# Changes to a minibinder against a DUF1508 domain-containing protein

The target was a DUF1508 domain-containing protein from a Desulfuromonadales bacterium, and the sequence used may represent one domain of it. All structures and effects on binding described here are a prediction model's estimates, presumably reasonable but not measured.

Target sequence: MMTTKGLPQIEIRRAGSQEFYFVFRLPSDGIFISIFFENISDVTAAIENIQRHSKINEYYLLETTPTEQTYFIFKPKIKGPIGQSTMYDHVSAMKSGLQYMKKHLLSAEIVDLTP

Starting binder, 71 residues: EPEGRSYADRVLEALDAFAPYLQPYVEELAEIAEDPELSEPVREAARYLASTAWMRAFSLVDRYVREEEEQ

A model of the two together, with the target as the first chain:
Amino acid sequence: MMTTKGLPQIEIRRAGSQEFYFVFRLPSDGIFISIFFENISDVTAAIENIQRHSKINEYYLLETTPTEQTYFIFKPKIKGPIGQSTMYDHVSAMKSGLQYMKKHLLSAEIVDLTP
Amino acid sequence: EPEGRSYADRVLEALDAFAPYLQPYVEELAEIAEDPELSEPVREAARYLASTAWMRAFSLVDRYVREEEEQ
């Protein structure tokens, strides 16, 4: 499935003055956003880690909000969560985004968008 | 042009604008996470909260942008 540049992309971005994170764009204007890291090397290591483990079903935790929206979290067993998806109004859309991530995250191009 | 400001781009722009207001609380949690006078469960909780605070802000921003699109 092609995106705006024809290939899926992981975007490294900066938050505020001291934090970095990554974003992976999902279909239907969804995104997966990571936790924040203190430096580029940590976010790069996190990207490599999540790419390597992107097909491990047990690391995708499905959640529901009190207002009945759904989303997924990526959480390795030993560590805290790496990130989460946007909220979806329907479980089927959330599952589509999850399957897209499982299929495409490993081969996604890494693009550094920091200033 | 409609594609110049996708829903995802609007969420990320709003999150960036929100970041300065959240950053001091994240820094305080990080200090708690490193305080040797506190128990390990308390430090672990602070690390979890600090690392997920931006995802929580993301969830709020996501809802706000979604509600504006419904109008």

The site consisted of strands and their adjoining loops. It presented hydrophobic residues, including I31, I33, I35, F36 and P81, among polar and charged ones such as E19, R25, D29, Q84 and D89.

The starting binder covered this surface with two helices. On helix 1, L12 lay against target R13, V23 and I31, and D9 formed a salt bridge with target R25. On helix 2, Y48, T52, W54, M55 and F58 provided packing, while D62 and R66 hydrogen-bonded to the backbone of target M87. Each mutant was made from, and compared with, the best design at that point, called the incumbent.

## Y48->N and R66->F

Together, Y48->N and R66->F reduced predicted binding. Both positions lay on helix 2, where Y48 had rested on target P81, and R66 had bonded to the target's M87 backbone and paired with its D89. The mutant could not be placed reliably on the target. Asparagine offers proline little surface to pack against, and phenylalanine cannot make arginine's polar bonds, but the two effects were not separable.

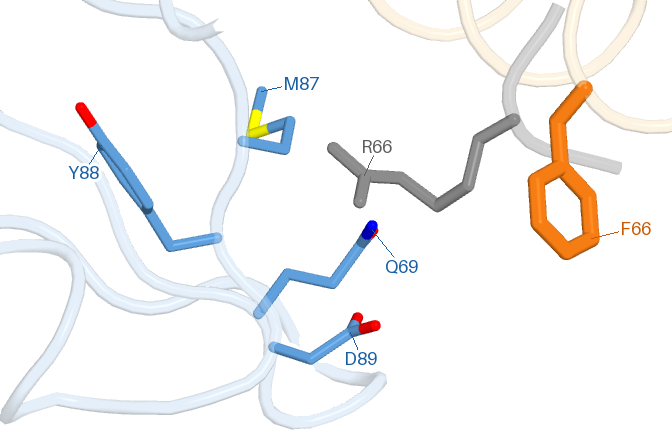
R66->F near target Q69, M87, Y88 and D89, with the old side chain in gray, the new one in orange and target residues in blue. Throughout, dashed lines are the polar contacts of just the one model drawn; the text follows the consensus of the predictions, so the two can differ.

## R66->L

With R66->L alone, predicted binding was essentially unchanged. Leucine made no lasting contact, giving up the bonds to target M87 and D89. Meanwhile, binder S6 and D62 gained hydrogen bonds to target D29 and T86, respectively, and binder E70 no longer sat near the like charge of target D89. The salt bridge appeared dispensable, or its loss was offset. The starting design remained the incumbent.

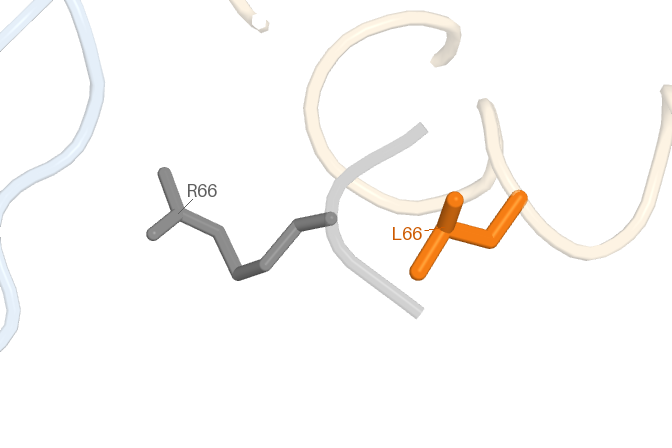
R66->L, with the old binder laid onto the new pose and no target residue near enough to be drawn.

## D62->N

Predicted affinity fell with D62->N. The helix 2 aspartate had touched target T86 and hydrogen-bonded to the M87 backbone, whereas the mutant's binding mode was uncertain. Asparagine is similar in size and can also bond to a backbone, so the contacts did not explain the loss.

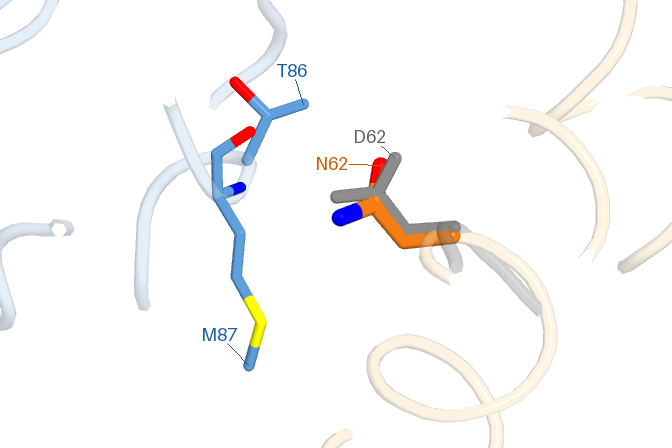
D62->N beside target T86 and M87.

## A8->S

A8->S left predicted affinity about where it was. On helix 1, A8 had only grazed target R25, D29 and I31. The serine hydrogen-bonded to R25 and D29 and lay against the latter. Such bonds may do little more than replace those that polar groups make with water. The change was not kept.

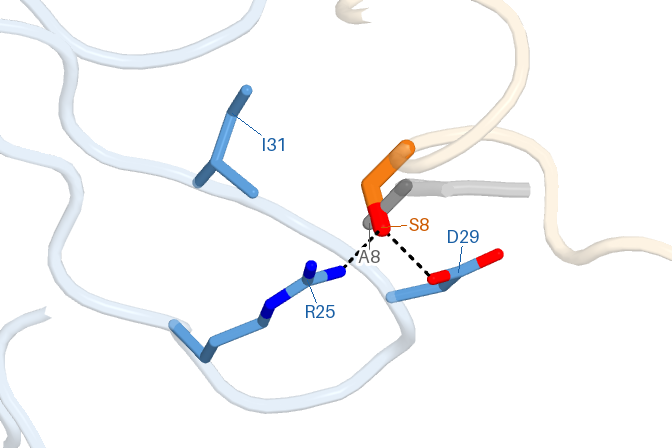
A8->S with target R25, D29 and I31.

## L12->K

The L12->K change was predicted to destabilize the complex. The helix 1 leucine had packed against target R13, V23 and I31, and no dependable arrangement emerged with lysine. A positive charge was probably ill suited to a hydrophobic patch bordered by target R13 and R25.

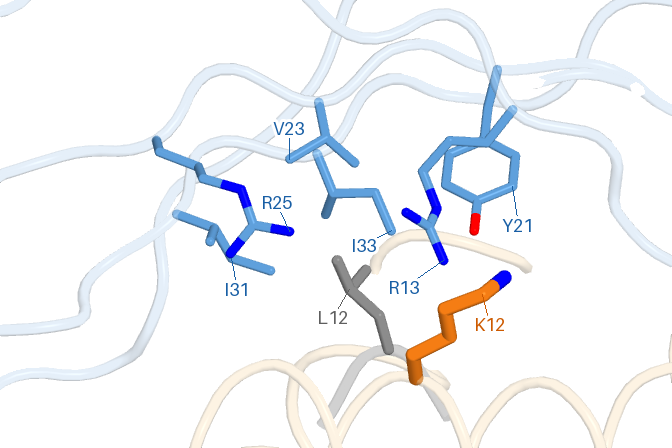
L12->K, laid onto the earlier design's pose, among target R13, Y21, V23, R25, I31 and I33.

## F58->N

Predicted affinity was lower for F58->N. The ring of F58, on helix 2, had spanned target I31 and I33 and the stretch from Q84 to T86. The mutant's position on the target was unresolved. A small, polar amide probably could not replace the ring's close fit to this surface.

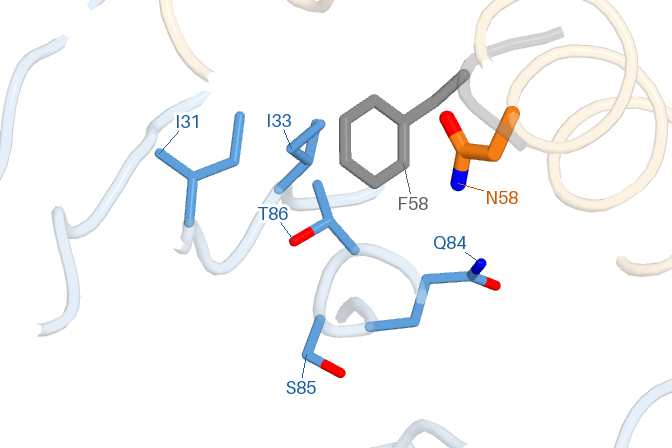
F58->N facing target I31, I33, Q84, S85 and T86.

## A19->G and F58->H

Combining A19->G with F58->H reduced predicted binding. Binder A19, on helix 1, had been only marginally in contact with target G16, and the mutant gave no trustworthy complex. Histidine is smaller and more polar than phenylalanine, and so may have suited the target isoleucines poorly. Glycine may also have loosened the helix, so neither change could be singled out.

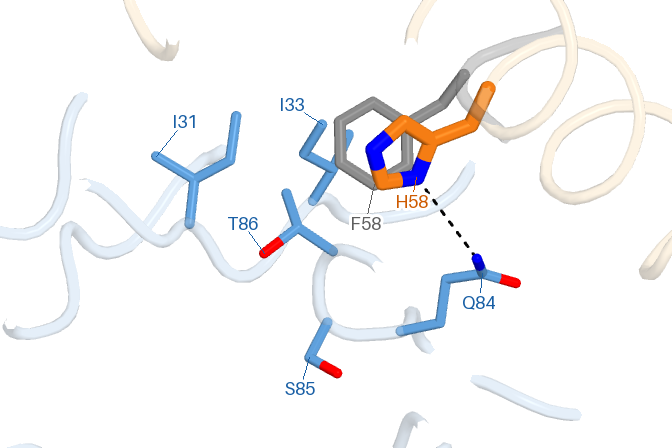
F58->H facing target I31, I33, Q84, S85 and T86.

## E34->R

Predicted affinity rose sharply with E34->R. The helix 1 glutamate had made no persistent contact, whereas the arginine formed a salt bridge with target E38. Binder E27 also came to rest on target E19, and binder D62 lost its packing on target T86. The charge reversal probably replaced repulsion from this acidic edge with attraction. This mutant became the incumbent.

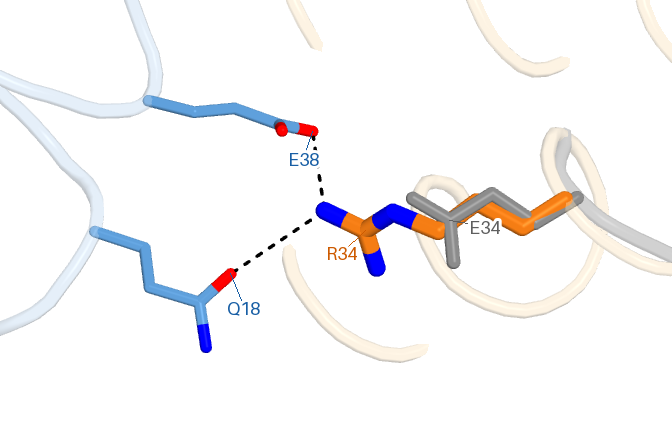
E34->R near target Q18 and E38, with the old binder laid onto the new pose.

## M55->R

M55->R greatly reduced predicted binding. The helix 2 methionine had nestled among target I35, P81, G83 and Q84, and with arginine the binder had no well-defined placement. This largely nonpolar spot presumably accommodated a flexible thioether much better than a bulky, charged group.

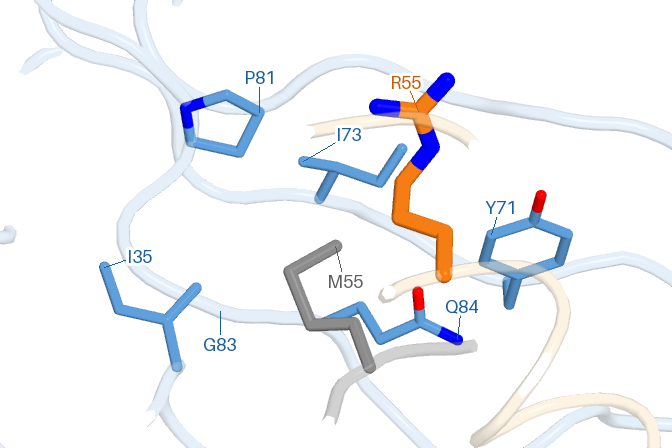
M55->R among target I35, Y71, I73, P81, G83 and Q84.

## R34->D

Predicted affinity was much lower after R34->D. The salt bridge to target E38 disappeared, and the aspartate found no other partner. Binder Q23 and E27 also stopped packing on target E19, with Q23 gaining a hydrogen bond to target S17. Both acidic residues at position 34 thus fared far worse than arginine, supporting a preference for positive charge. R34 was retained.

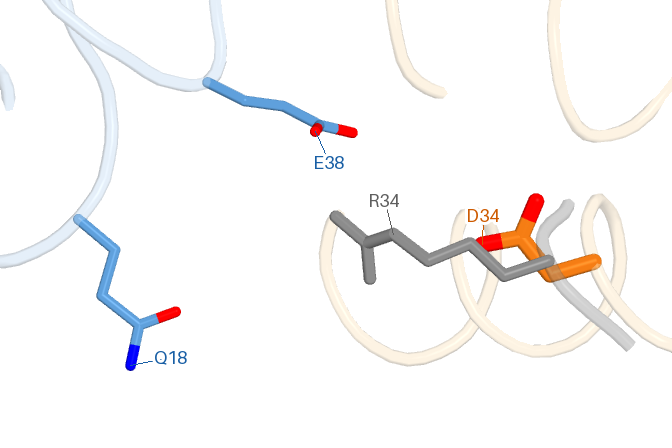
R34->D near target Q18 and E38.

## A19->D

For A19->D, predicted affinity fell. In the incumbent, this helix 1 alanine lay against target A15. Aspartate kept that contact and added a hydrogen bond to the target G16 backbone, but binder Q23 and E27 lost their packing on target E19. The larger, charged side chain may have shifted the helix at a cost that the new bond did not cover.

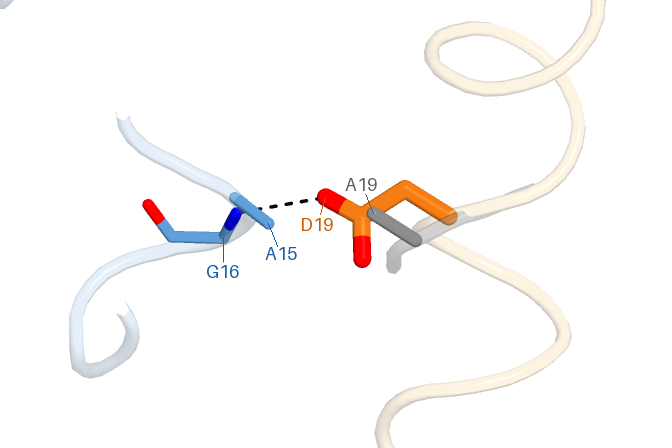
A19->D beside target A15 and G16.

## S6->K and S51->L

The mutant carrying S6->K and S51->L was predicted to destabilize the complex strongly. Position 6, in a binder loop, only brushed target D29 before and after. On helix 2, S51 had touched target I35 while its backbone hydrogen-bonded to the backbone of target F36. Leucine packed on I35 and P81, but that bond was lost, as was binder E27's packing on target E19. Leucine may have held the backbones apart, although a contribution from the lysine could not be excluded.

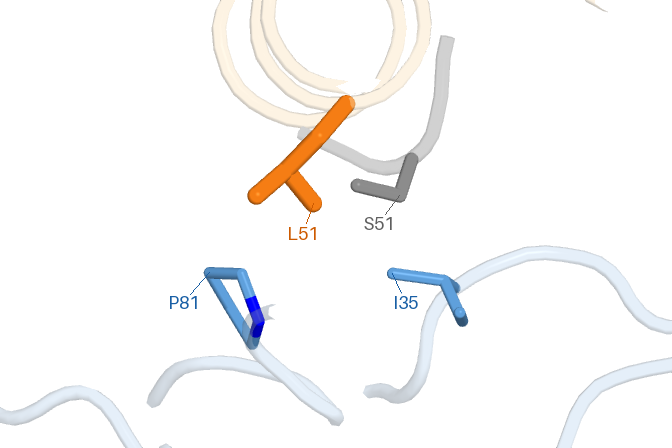
S51->L with target I35 and P81, the old binder laid onto the new pose.

## Q23->M

Q23->M made no appreciable difference to predicted binding. The helix 1 glutamine had packed on target E19, and methionine extended this contact to A15, G16 and F36. Binder A19, however, lost touch with target A15. The position tolerated a hydrophobic side chain, but broader contact brought no net benefit, and the incumbent stood.

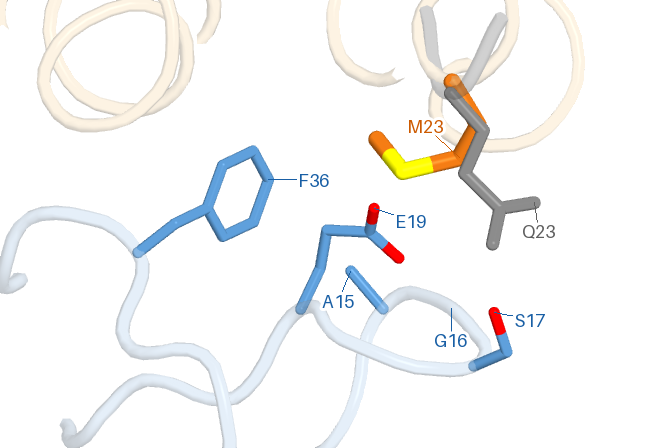
Q23->M among target A15, G16, S17, E19 and F36.

## D16->N

A large fall in predicted affinity followed D16->N. In the incumbent, this helix 1 aspartate hydrogen-bonded to target Y21. Asparagine lacked that bond and only skimmed target R14 and A15, while binder E27 again lost its packing on target E19. A carboxylate accepts a tyrosine's hydrogen bond more strongly than an amide does, and its charge may also have suited the nearby target R13.

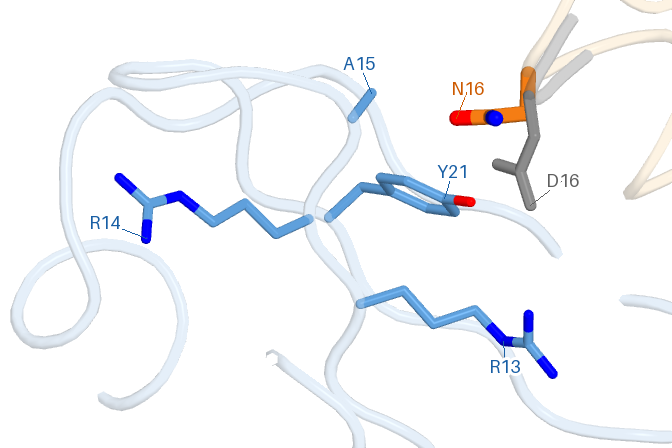
D16->N near target R13, R14, A15 and Y21.

## S51->V

Predicted binding was sharply reduced by S51->V. Valine still touched target I35, but, as with leucine, the backbone hydrogen bond to target F36 was absent. Binder Y7 also lost a backbone hydrogen bond to target D29, while binder L12 gained contact with target R13. This single change suggested that a branched hydrophobic residue at position 51 was enough to disturb the close approach of helix 2.

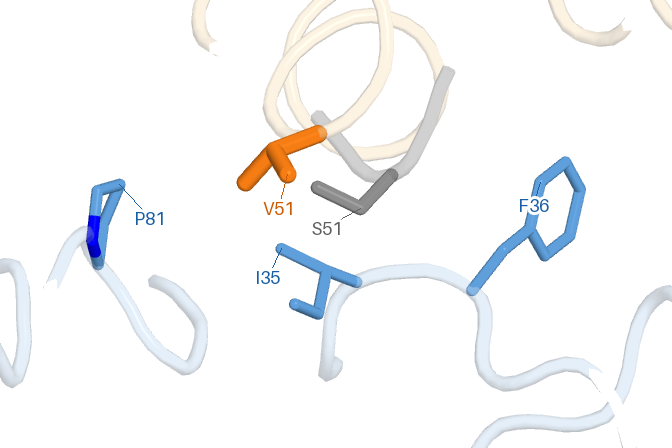
S51->V beside target I35, F36 and P81.

## R5->M and F58->W

Predicted affinity was far lower with R5->M and F58->W. Binder R5, in a loop, had no regular target partner, while F58 still occupied the surface between target I31, I33 and Q84 to T86. The mutant's docking was indeterminate. Tryptophan may have been too large for that space, making it the likelier cause, but it was not tested alone.

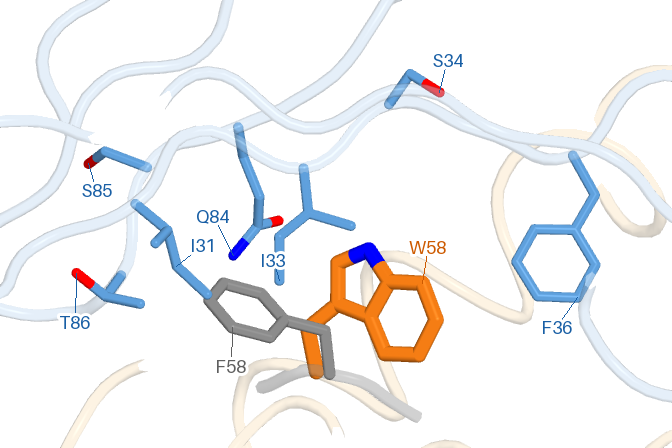
F58->W among target I31, I33, S34, F36, Q84, S85 and T86.

## Q23->L and D62->Q

Predicted affinity was much higher with Q23->L and D62->Q. On helix 1, leucine kept the contact with target E19 and added A15 and F36, although binder A19 lost its contact with target A15. On helix 2, glutamine preserved the hydrogen bond to the target M87 backbone and added packing on T86 and M87.

Leucine's compact, helix-favoring side chain may have fitted better than methionine had. Glutamine's extra length may have allowed a fit unavailable to asparagine, which is also neutral. Neither change was isolated, so the gain belonged to the pair. Both were carried forward with R34 in the new incumbent.

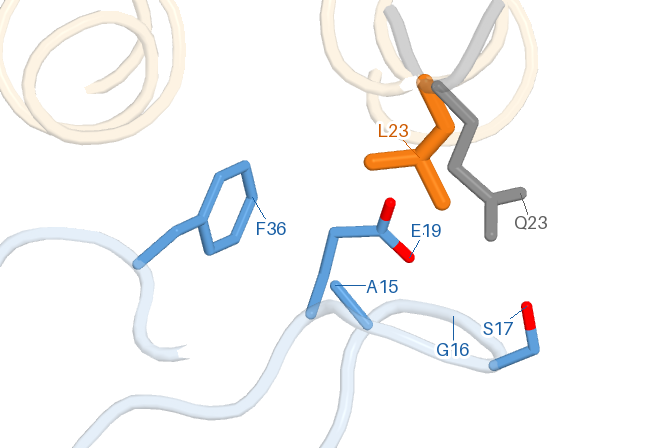
Q23->L among target A15, G16, S17, E19 and F36.

## A30->R and S51->N

With A30->R and S51->N, predicted binding was roughly unchanged. On helix 1, A30 had scarcely reached target E38. Arginine formed salt bridges with target E19 and E38 and a hydrogen bond to the Q18 backbone. On helix 2, asparagine kept the backbone bond to target F36 but lost the packing on I35. Binder L23 and E27 also lost packing on target A15 and E19, respectively. Gains and losses may have cancelled, or both changes may have been neutral. Neither was kept.

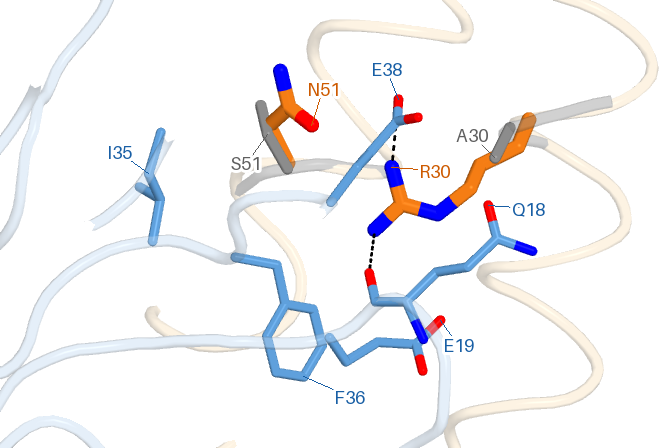
A30->R and S51->N with target Q18, E19, I35, F36 and E38.

## Final design and requirements of the target

The best design carried Q23->L, E34->R and D62->Q. Its predicted affinity was far higher than that of the starting binder, and its interface was modelled with confidence.

Final sequence: EPEGRSYADRVLEALDAFAPYLLPYVEELAEIARDPELSEPVREAARYLASTAWMRAFSLVQRYVREEEEQ

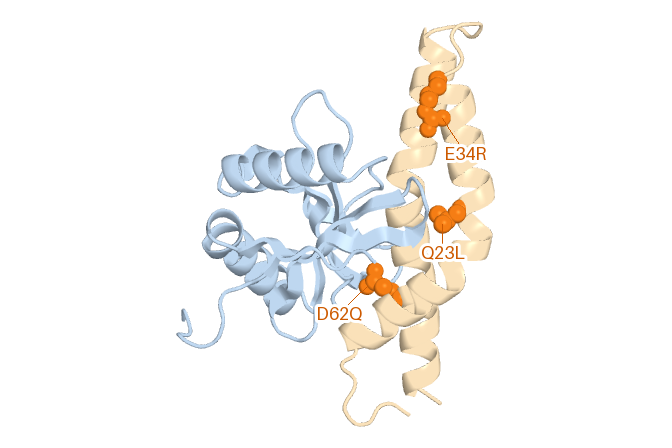
The final complex, with the target in pale blue, the binder in pale orange and the side chains that differ from the start as orange spheres.

The predictions favored a hydrophobic center: binder L12 on target I31, M55 against target I35 and P81, and F58 across target I31, I33 and Q84 to T86. Positive charge at binder position 12 or 55 was disfavored, as was every mutant that replaced F58. Binder W54, which contacted target A15, Y21, I33 and F36, was never varied.

Around this center, the predictions favored arginine at binder position 34, opposite target E38, and leucine at 23 together with glutamine at 62. They also favored keeping binder A19 and D16, although D16's bond to target Y21 was not evident in the final model. Serine or possibly asparagine suited binder position 51, preserving the backbone bond to target F36.

Changes to avoid, by these predictions, included acidic residues at binder position 34, aspartate at 19, asparagine at 16 or 62, and branched hydrophobic residues at 51. Additional hydrogen bonds or salt bridges did not reliably raise predicted affinity.